# Fitting a minibinder to a charged, aromatic patch on a DUF5655 protein

Arginine and lysine make awkward neighbors for exposed aromatic rings, at least from a designer's point of view. The charges want water or polar partners, the rings want to be covered, and a binder has to serve both within a small area. That is the problem at this site on a DUF5655 domain-containing protein from Nitrososphaerota, where basic and aromatic side chains share a surface of loops and strands with a few acids.

The target sequence: MNRSYDDFMKEANPKVQPLMDSLRKFCFSLGSNVIEDVRMHRVVFCKSFAFRWFVDVEPQNDSVLLKIQKNRKETQTVQLGLDQDLDKTQALIREAYSSIH

The starting design, a 76-residue minibinder: PSFFEFFYGLSPAEFEEYLVRRLRRIFREGVALGVSLDDFEYDMDHFLYDYDEAVARSPRIRRAARYYRRLFRELQ

Here is the predicted structure of the unmutated complex.
């Protein structure tokens, strides 16, 4: 039984919903193989069920915390404020998506 | 964990079973995809990290994780 994104977001601060939605939409735009895995504290985007994850996104009270893969052994952590420009973060996510096979 | 119940709509025992079933599915997907042992363990650790409170409180979940790691290693 998989948890829905909508149910997950009921527990998050409503202030972060637009940012979470925007990141989610961007992740799905990367390819038809993108799978969302809604976990306990974060939403994980993968290229196969539970495998080949390239970004996870965790809502915080007034920000979103992302872990974006640099390679299979290293991640980079990005904390996004509510009104922060997403261009650099989106570029990092796209690079991760492209590099995880 | 009682707050996990409200979040998933499951009793503590049902949530424990849910995670054990997720670990079994991760194992079966890993076999089906032909992933390396290193990738299997990396992605399983990433999954378990998200449920670290449940893992800390449940010997059954920890035993299931050890079991599927061993079983995957044996299939290599």
């Amino acid at each position: 039984m998989n948890r829905s994104y909508d149910d997950f977001m009921k527990e998050a601060n409503p202030k972060v919903q637009p940012l979470m939605d925007s990141l989610r939409k961007f992740c799905f735009s990367l390819g038809s193989n993108v799978i969302e895995d809604v976990r306990m504290h974060r939403v994980v985007f993968c290229k196969s069920f539970a495998f080949r994850w390239f970004v996870d996104v965790e809502p915080q009270n007034d920000s979103v915390l992302l872990k974006i893969q640099k390679n299979r052994k290293e991640t980079q952590t990005v904390q996004l404020g509510l009104d922060q420009d997403l261009d650099k973060t989106q570029a990092l996510i796209r690079e991760a998506y492209s590099s995880i096979h | 964990p009682s707050f996990f119940e409200f979040f998933y709509g499951l009793s503590p025992a049902e949530f424990e079973e849910y995670l054990v079933r997720r670990l079994r599915r991760i194992f079966r997907e890993g076999v089906a995809l032909g992933v390396s042992l290193d990738d299997f363990e990396y992605d399983m650790d990433h999954f378990l990290y998200d449920y670290d409170e449940a893992v800390a409180r449940s010997p059954r979940i920890r035993r299931a994780a050890r079991y599927y790691r061993r079983l995957f290693r044996e299939l290599q």

Nothing here was measured: every structure and every effect on binding is a prediction.

At the start, the binder's second helix runs past target Arg39, Arg42, Trp53 and Arg72. Its first helix meets target Asp37, Phe49 and Phe51, and its N-terminal loop lies against target Arg3 and Met40. Each mutant carries two swaps and is compared with the template, the best design so far. Only a mutant that beats the template replaces it.

## 1. Ile26Met/Asp50Ser

Ile26Met/Asp50Ser is predicted to be about neutral for binding. In the first helix, Met26 covers target Ala50 and Phe51 just as isoleucine does. In the second, Asp50 gives up a salt bridge to target Arg42 and hydrogen bonds to the backbone of target Met40 and His41, while serine hydrogen-bonds to target Arg39. That new bond may offset some of the loss. The template stays.

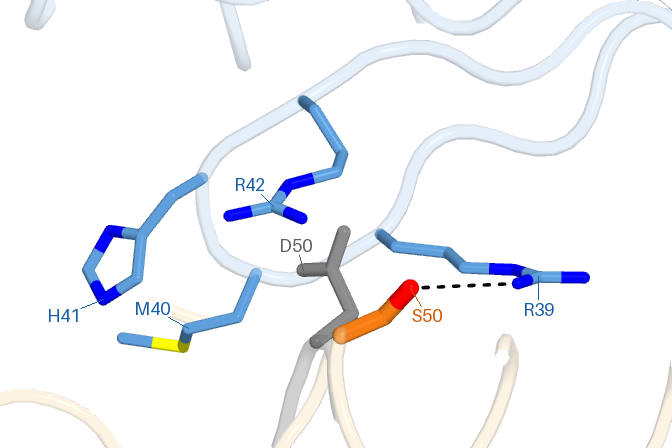
Asp50Ser beside target Arg39, Met40, His41 and Arg42, with the old side chain gray, the new one orange and the target's residues blue. Dashes in these pictures mark polar contacts in a single prediction; the text goes by what most predictions agree on, which may be fewer bonds.

## 2. Arg25Asn/Tyr51Asp

Predicted affinity after Arg25Asn/Tyr51Asp is reduced. Binder Arg25 lies against target Phe49, and binder Tyr51 against target Arg39 and Met40. Neither shorter replacement keeps a lasting contact, and the binder settles in a different position. An acid near arginine sounds attractive, but here it probably cannot replace the broad surface of a ring. Both swaps are dropped.

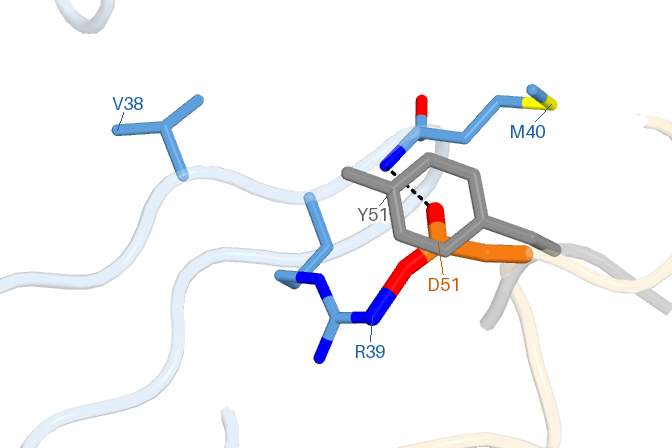
Tyr51Asp with target Val38, Arg39 and Met40.

## 3. Phe7Tyr/Tyr42Phe

Our model estimates that Phe7Tyr/Tyr42Phe leaves binding essentially unchanged. In the N-terminal loop, Tyr7 stays against target Arg3 and Met40, loses target Glu11 and adds a backbone hydrogen bond to Arg3. On the second helix, Phe42 meets the same target residues as tyrosine, Trp53, Gln69 and Arg72, so the hydroxyl looks dispensable. The starting design remains the template.

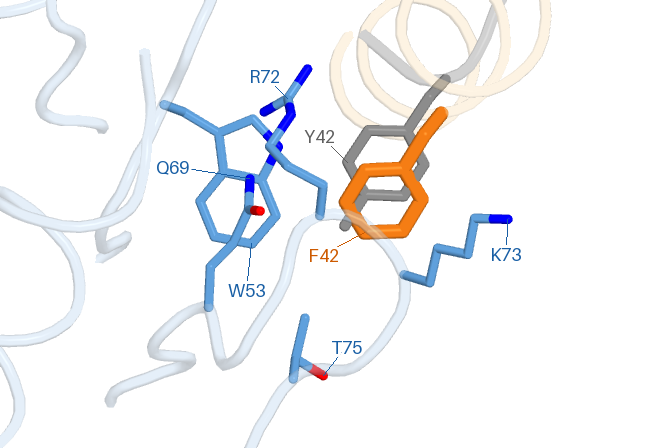
Tyr42Phe among target Trp53, Gln69, Arg72, Lys73 and Thr75.

## 4. Tyr8Met/Tyr42Phe

Edited by Tyr8Met/Tyr42Phe, the binder is expected to bind more strongly. Tyr8 touches target Arg3 and Met40, whereas flexible Met8 lies along target Met1, Asn2 and Arg3. Phe42 keeps the tyrosine's partners and adds target Lys73, which also forms a salt bridge with binder Asp38.

Since Tyr42Phe also appears in the neutral third mutant, Met8 is a plausible source of the gain, though neither swap is tested alone. This mutant becomes the template.

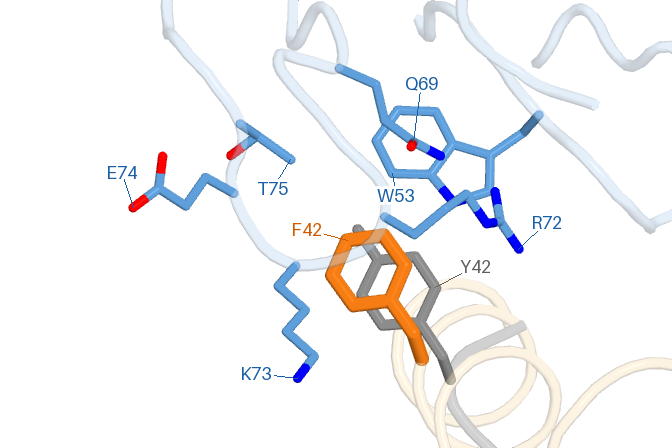
Tyr42Phe with target Trp53, Gln69, Arg72, Lys73, Glu74 and Thr75.

## 5. Ile26Gly/Met44Leu

Bearing Ile26Gly/Met44Leu, the binder is predicted to hold the target more tightly. Ile26 covers target Ala50 and Phe51, while glycine only grazes target Phe49 and Phe51. On the second helix, Leu44 reaches Phe51, where Met44 has no lasting contact.

Target Phe49 also changes partners, leaving binder Arg22 and Arg25 for Glu29, Leu33 and Val35. Glycine usually costs a helix some stability, but the space it opens may let the target's aromatic loop settle into a more hydrophobic seat. Both swaps enter the template.

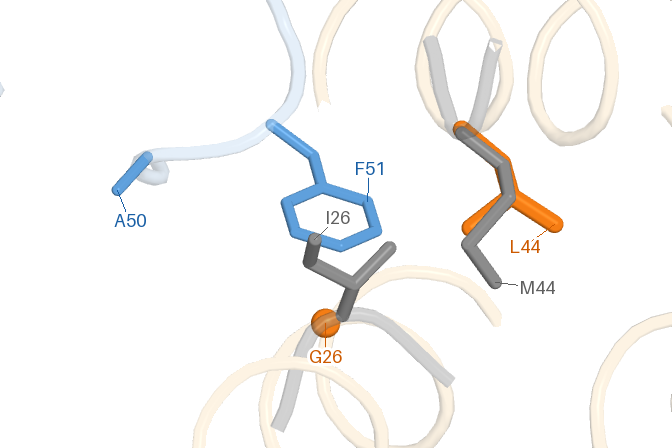
Ile26Gly and Met44Leu near target Ala50 and Phe51.

## 6. Phe42Asp/His46Trp

Phe42Asp/His46Trp is computed to be strongly destabilizing for binding. The mutant cannot be placed reliably, so only the old contacts can guide us. Binder Phe42 sits among target Trp53, Gln69, Arg72 and Lys73. One helical turn along, His46 hydrogen-bonds to target Arg39 and Asp56 while touching Val44 and Trp53. Aspartate removes a ring, and tryptophan may be too large for the histidine's niche. The template is kept.

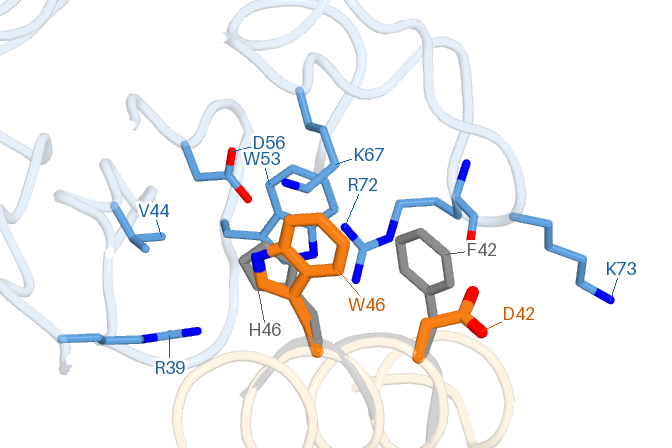
His46Trp and Phe42Asp laid onto the template's pose, with target Arg39, Val44, Trp53, Asp56, Lys67, Arg72 and Lys73.

## 7. Asp39Tyr/Phe42Trp

Modelled affinity after Asp39Tyr/Phe42Trp is sharply reduced, and no trustworthy complex emerges. In the template, binder Asp39 forms a salt bridge with target Arg72, which Phe42 also touches. Tyrosine cannot supply that charge, and two enlarged side chains may crowd this corner. Neither swap is kept.

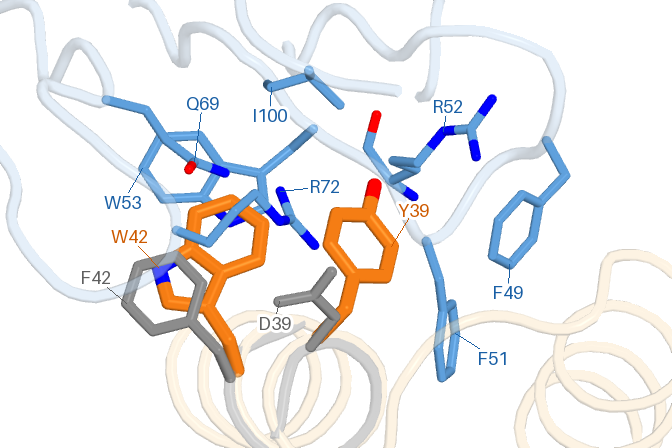
Phe42Trp and Asp39Tyr laid onto the template's pose, with target Phe49, Phe51, Arg52, Trp53, Gln69, Arg72 and Ile100.

## 8. Leu23Phe/His46Glu

Our model estimates that Leu23Phe/His46Glu greatly diminishes binding. Binder position 23 only brushes target Phe51 with either side chain. Glu46 gains a salt bridge to target Arg42, but loses the histidine's hydrogen bonds and puts a negative charge beside target Asp56. The binder moves, and its Leu33 and Val35 leave target Phe49. Even a basic surface has acidic spots, and repulsion from this one is a likely contributor. The template stands.

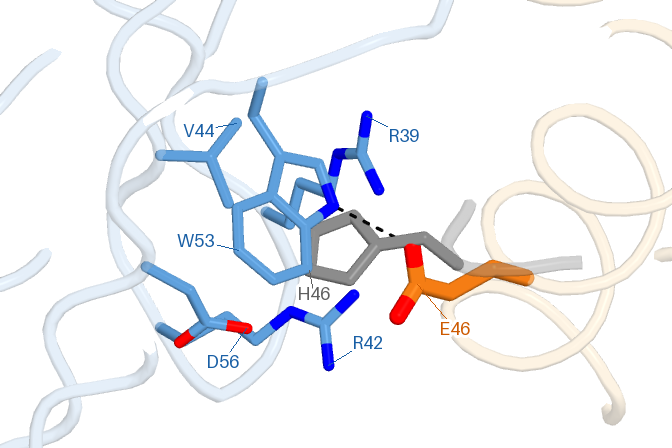
His46Glu with target Arg39, Arg42, Val44, Trp53 and Asp56.

## 9. Phe42Asp/Asp50Ala

With Phe42Asp/Asp50Ala, the binder is expected to bind far less strongly, and its placement is uncertain. The Phe42 ring no longer covers target Trp53, and alanine cannot make the salt bridges that the template's Asp50 forms with target Arg39 and Arg42. Serine was tolerated at position 50 in the starting design, which points suspicion toward Asp42 without isolating it. Both swaps are discarded.

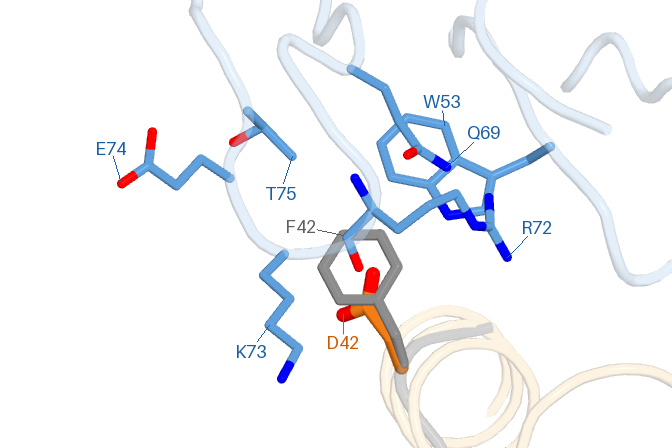
Phe42Asp laid onto the template's pose, with target Trp53, Gln69, Arg72, Lys73, Glu74 and Thr75.

## 10. Phe15Arg/Arg22Lys

Bearing Phe15Arg/Arg22Lys, the binder is predicted to bind much more weakly. Both positions are in the first helix. Lys22 preserves the arginine's salt bridge to target Asp37, but Arg15 abandons target Met40, and the binder's N-terminal loop rearranges its contacts. Losing hydrophobic cover for Met40 is a reasonable explanation, although lysine may also be an imperfect substitute. The template stays.

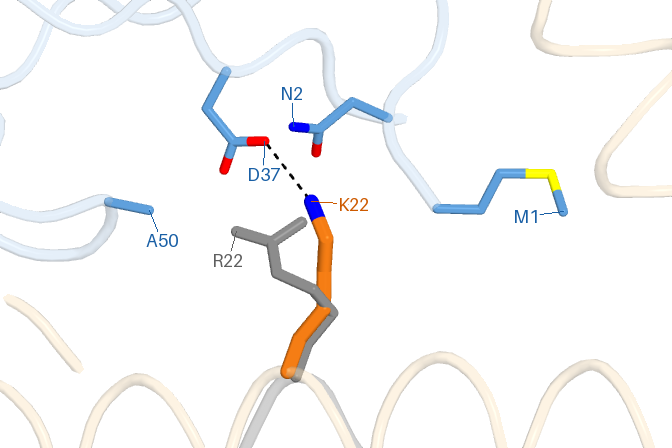
Arg22Lys with target Met1, Asn2, Asp37 and Ala50.

## 11. Met8Ser/His46Val

The computed verdict on Met8Ser/His46Val is a large loss of binding, with no dependable arrangement of the two proteins. Serine is probably too short to follow the target's first three residues as Met8 does. Valine has no polar side-chain atoms to take over the hydrogen bonds from His46 to target Arg39 and Asp56. Neither swap goes forward.

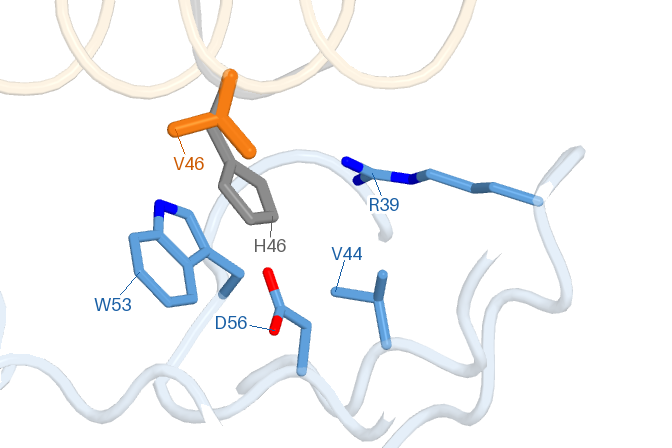
His46Val laid onto the template's pose, with target Arg39, Val44, Trp53 and Asp56.

## 12. Phe15Tyr/Tyr18Leu

Predicted affinity after Phe15Tyr/Tyr18Leu falls steeply. Tyr15 only skims target Met40, which phenylalanine covers. Binder position 18 has just a glancing contact with the target's N-terminus before and after, and binder Met8 loses target Met1. These modest changes do not fully explain so large a drop. The template is unchanged.

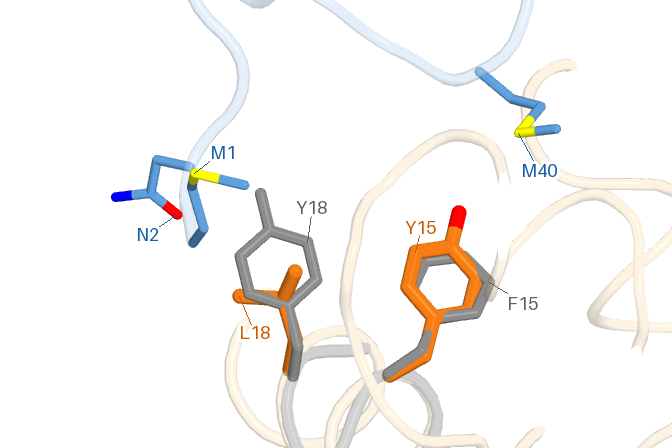
Tyr18Leu and Phe15Tyr with target Met1, Asn2 and Met40.

## 13. Met8Val/Arg22His

By our model's estimate, Met8Val/Arg22His weakens binding severely. Short, branched Val8 retains only a faint touch on target Met1, where methionine spans Met1 to Arg3. His22 rests on target Phe51 and no longer forms the salt bridge to target Asp37. Both positions seem to need reach, and both swaps are dropped.

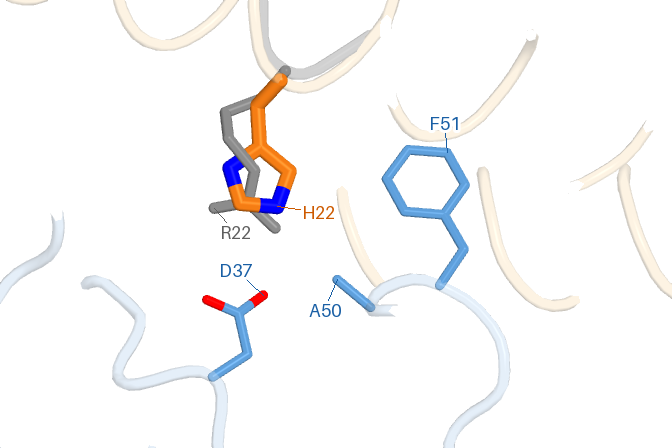
Arg22His with target Asp37, Ala50 and Phe51.

## 14. Arg22Val/Asp38Tyr

Edited by Arg22Val/Asp38Tyr, the binder is expected to bind less strongly. Val22 loses the salt bridge to target Asp37 and scarcely reaches target Phe51. Early in the second helix, Tyr38 trades the aspartate's salt bridge to target Lys73 for contact with target Arg72 and a hydrogen bond to its backbone. That may partly compensate for the two lost charge pairs, but the template stays.

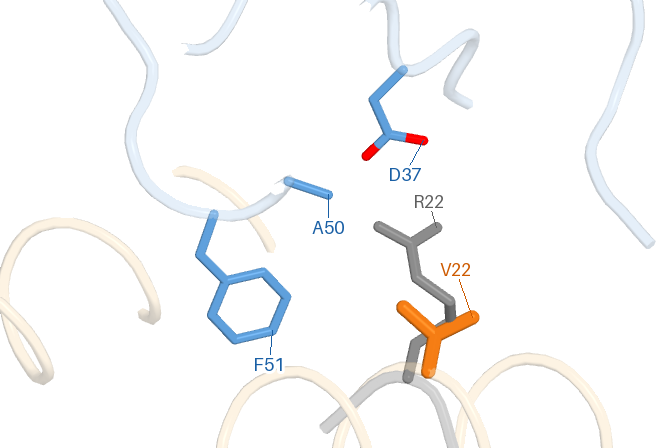
Arg22Val with target Asp37, Ala50 and Phe51.

## 15. Met8Leu/Asp38Glu

Bearing Met8Leu/Asp38Glu, the binder has about the same predicted strength. Leu8 still touches target Met1 and Arg3, though not Asn2, and Glu38 keeps the salt bridge to target Lys73. Each swap preserves the chemistry and much of the reach of the residue it replaces. With no clear gain, the template is retained.

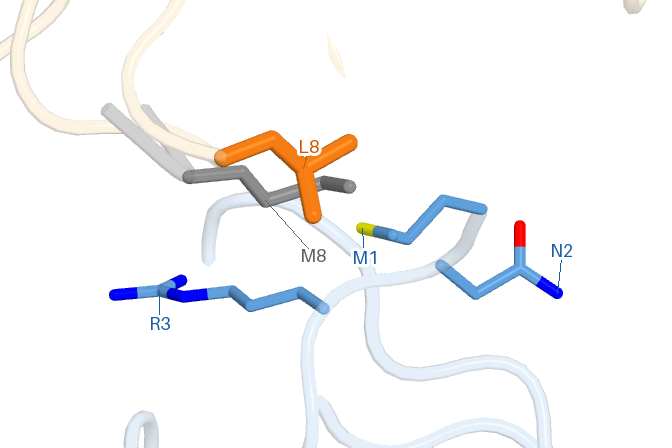
Met8Leu beside target Met1, Asn2 and Arg3.

## 16. Leu33Ile/His46Phe

Leu33Ile/His46Phe is modelled as highly unfavorable for binding. Phe46 still touches target Trp53 but cannot hydrogen-bond to target Arg39 or Asp56. The binder takes up a new position, with Ile33 at target His101 rather than Phe49 and binder Phe42 away from Trp53. A ring alone appears insufficient at position 46, although the swap at 33 may contribute. Neither is kept.

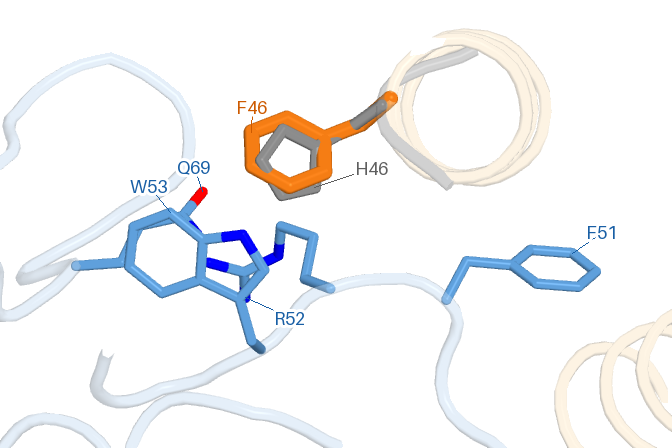
His46Phe, with the old binder laid onto the new pose, near target Phe51, Arg52, Trp53 and Gln69.

## 17. Arg22Glu/Asp50Gln

Computed affinity after Arg22Glu/Asp50Gln is greatly reduced, and the model finds no convincing way to seat the binder. Glu22 would face target Asp37 with a like charge, turning attraction into repulsion. Neutral Gln50 cannot reproduce the aspartate's salt bridges to target Arg39 and Arg42. The template remains.

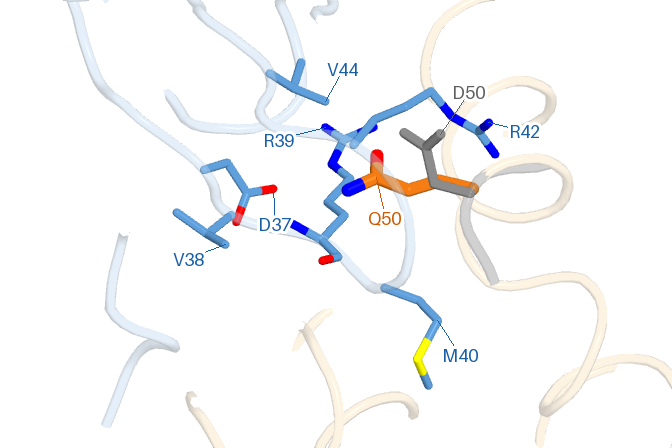
Asp50Gln laid onto the template's pose, with target Asp37, Val38, Arg39, Met40, Arg42 and Val44.

## 18. Asp38Ala/Phe47Trp

Our model estimates that Asp38Ala/Phe47Trp makes little difference to binding. Ala38 lets go of target Lys73, while Trp47, on the second helix, touches target Arg39 and Phe51 as phenylalanine does. Either the Lys73 salt bridge is worth little or the larger ring makes up for it. The template is not replaced.

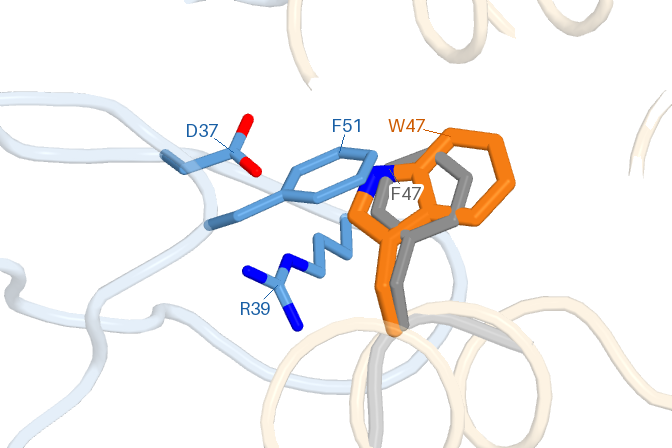
Phe47Trp with target Asp37, Arg39 and Phe51.

## The resulting design

The best design overall is the fifth mutant, which carries Tyr8Met/Ile26Gly/Tyr42Phe/Met44Leu. It is predicted to bind far better than the starting design, and its interface is modelled with confidence.

Its sequence: PSFFEFFMGLSPAEFEEYLVRRLRRGFREGVALGVSLDDFEFDLDHFLYDYDEAVARSPRIRRAARYYRRLFRELQ

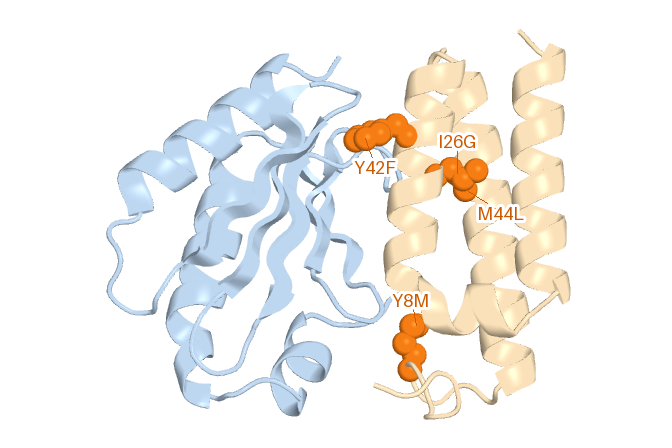
The whole final complex, with the target pale blue, the binder pale orange and the side chains that differ from the start as orange spheres.

## What this target wants

Because the swaps come in pairs, these lessons about single positions are inferences.

The predictions favor a second helix built around His46, a compact polar ring that can hydrogen-bond to both target Arg39 and Asp56. Every mutant replacing it, with tryptophan, glutamate, valine or phenylalanine, fares far worse. Beside it, position 42 suits phenylalanine or tyrosine against target Trp53, and mutants with aspartate or tryptophan there fare badly. Binder Tyr51 offers a further ring to target Arg39 and Met40.

Charges are favored where they meet a specific partner: binder Arg22 with target Asp37, binder Asp39 and Asp43 with target Arg72, and binder Asp50 with target Arg39 and Arg42. Serine at 50 is tolerated in the starting design, and position 38 looks forgiving.

The target's Phe49 and Phe51 are best served by hydrophobic cover from binder Leu33, Val35, Phe40, Leu44 and a ring at 47, with glycine at 26 accompanying that arrangement. Near the target's N-terminus, the predictions favor methionine or leucine at binder position 8, along with Phe15 against target Met40.

They argue against shortening positions 8 and 22, placing an acid opposite target Asp37 or at binder position 46, and trading a well-seated ring for a charge simply because the target is basic.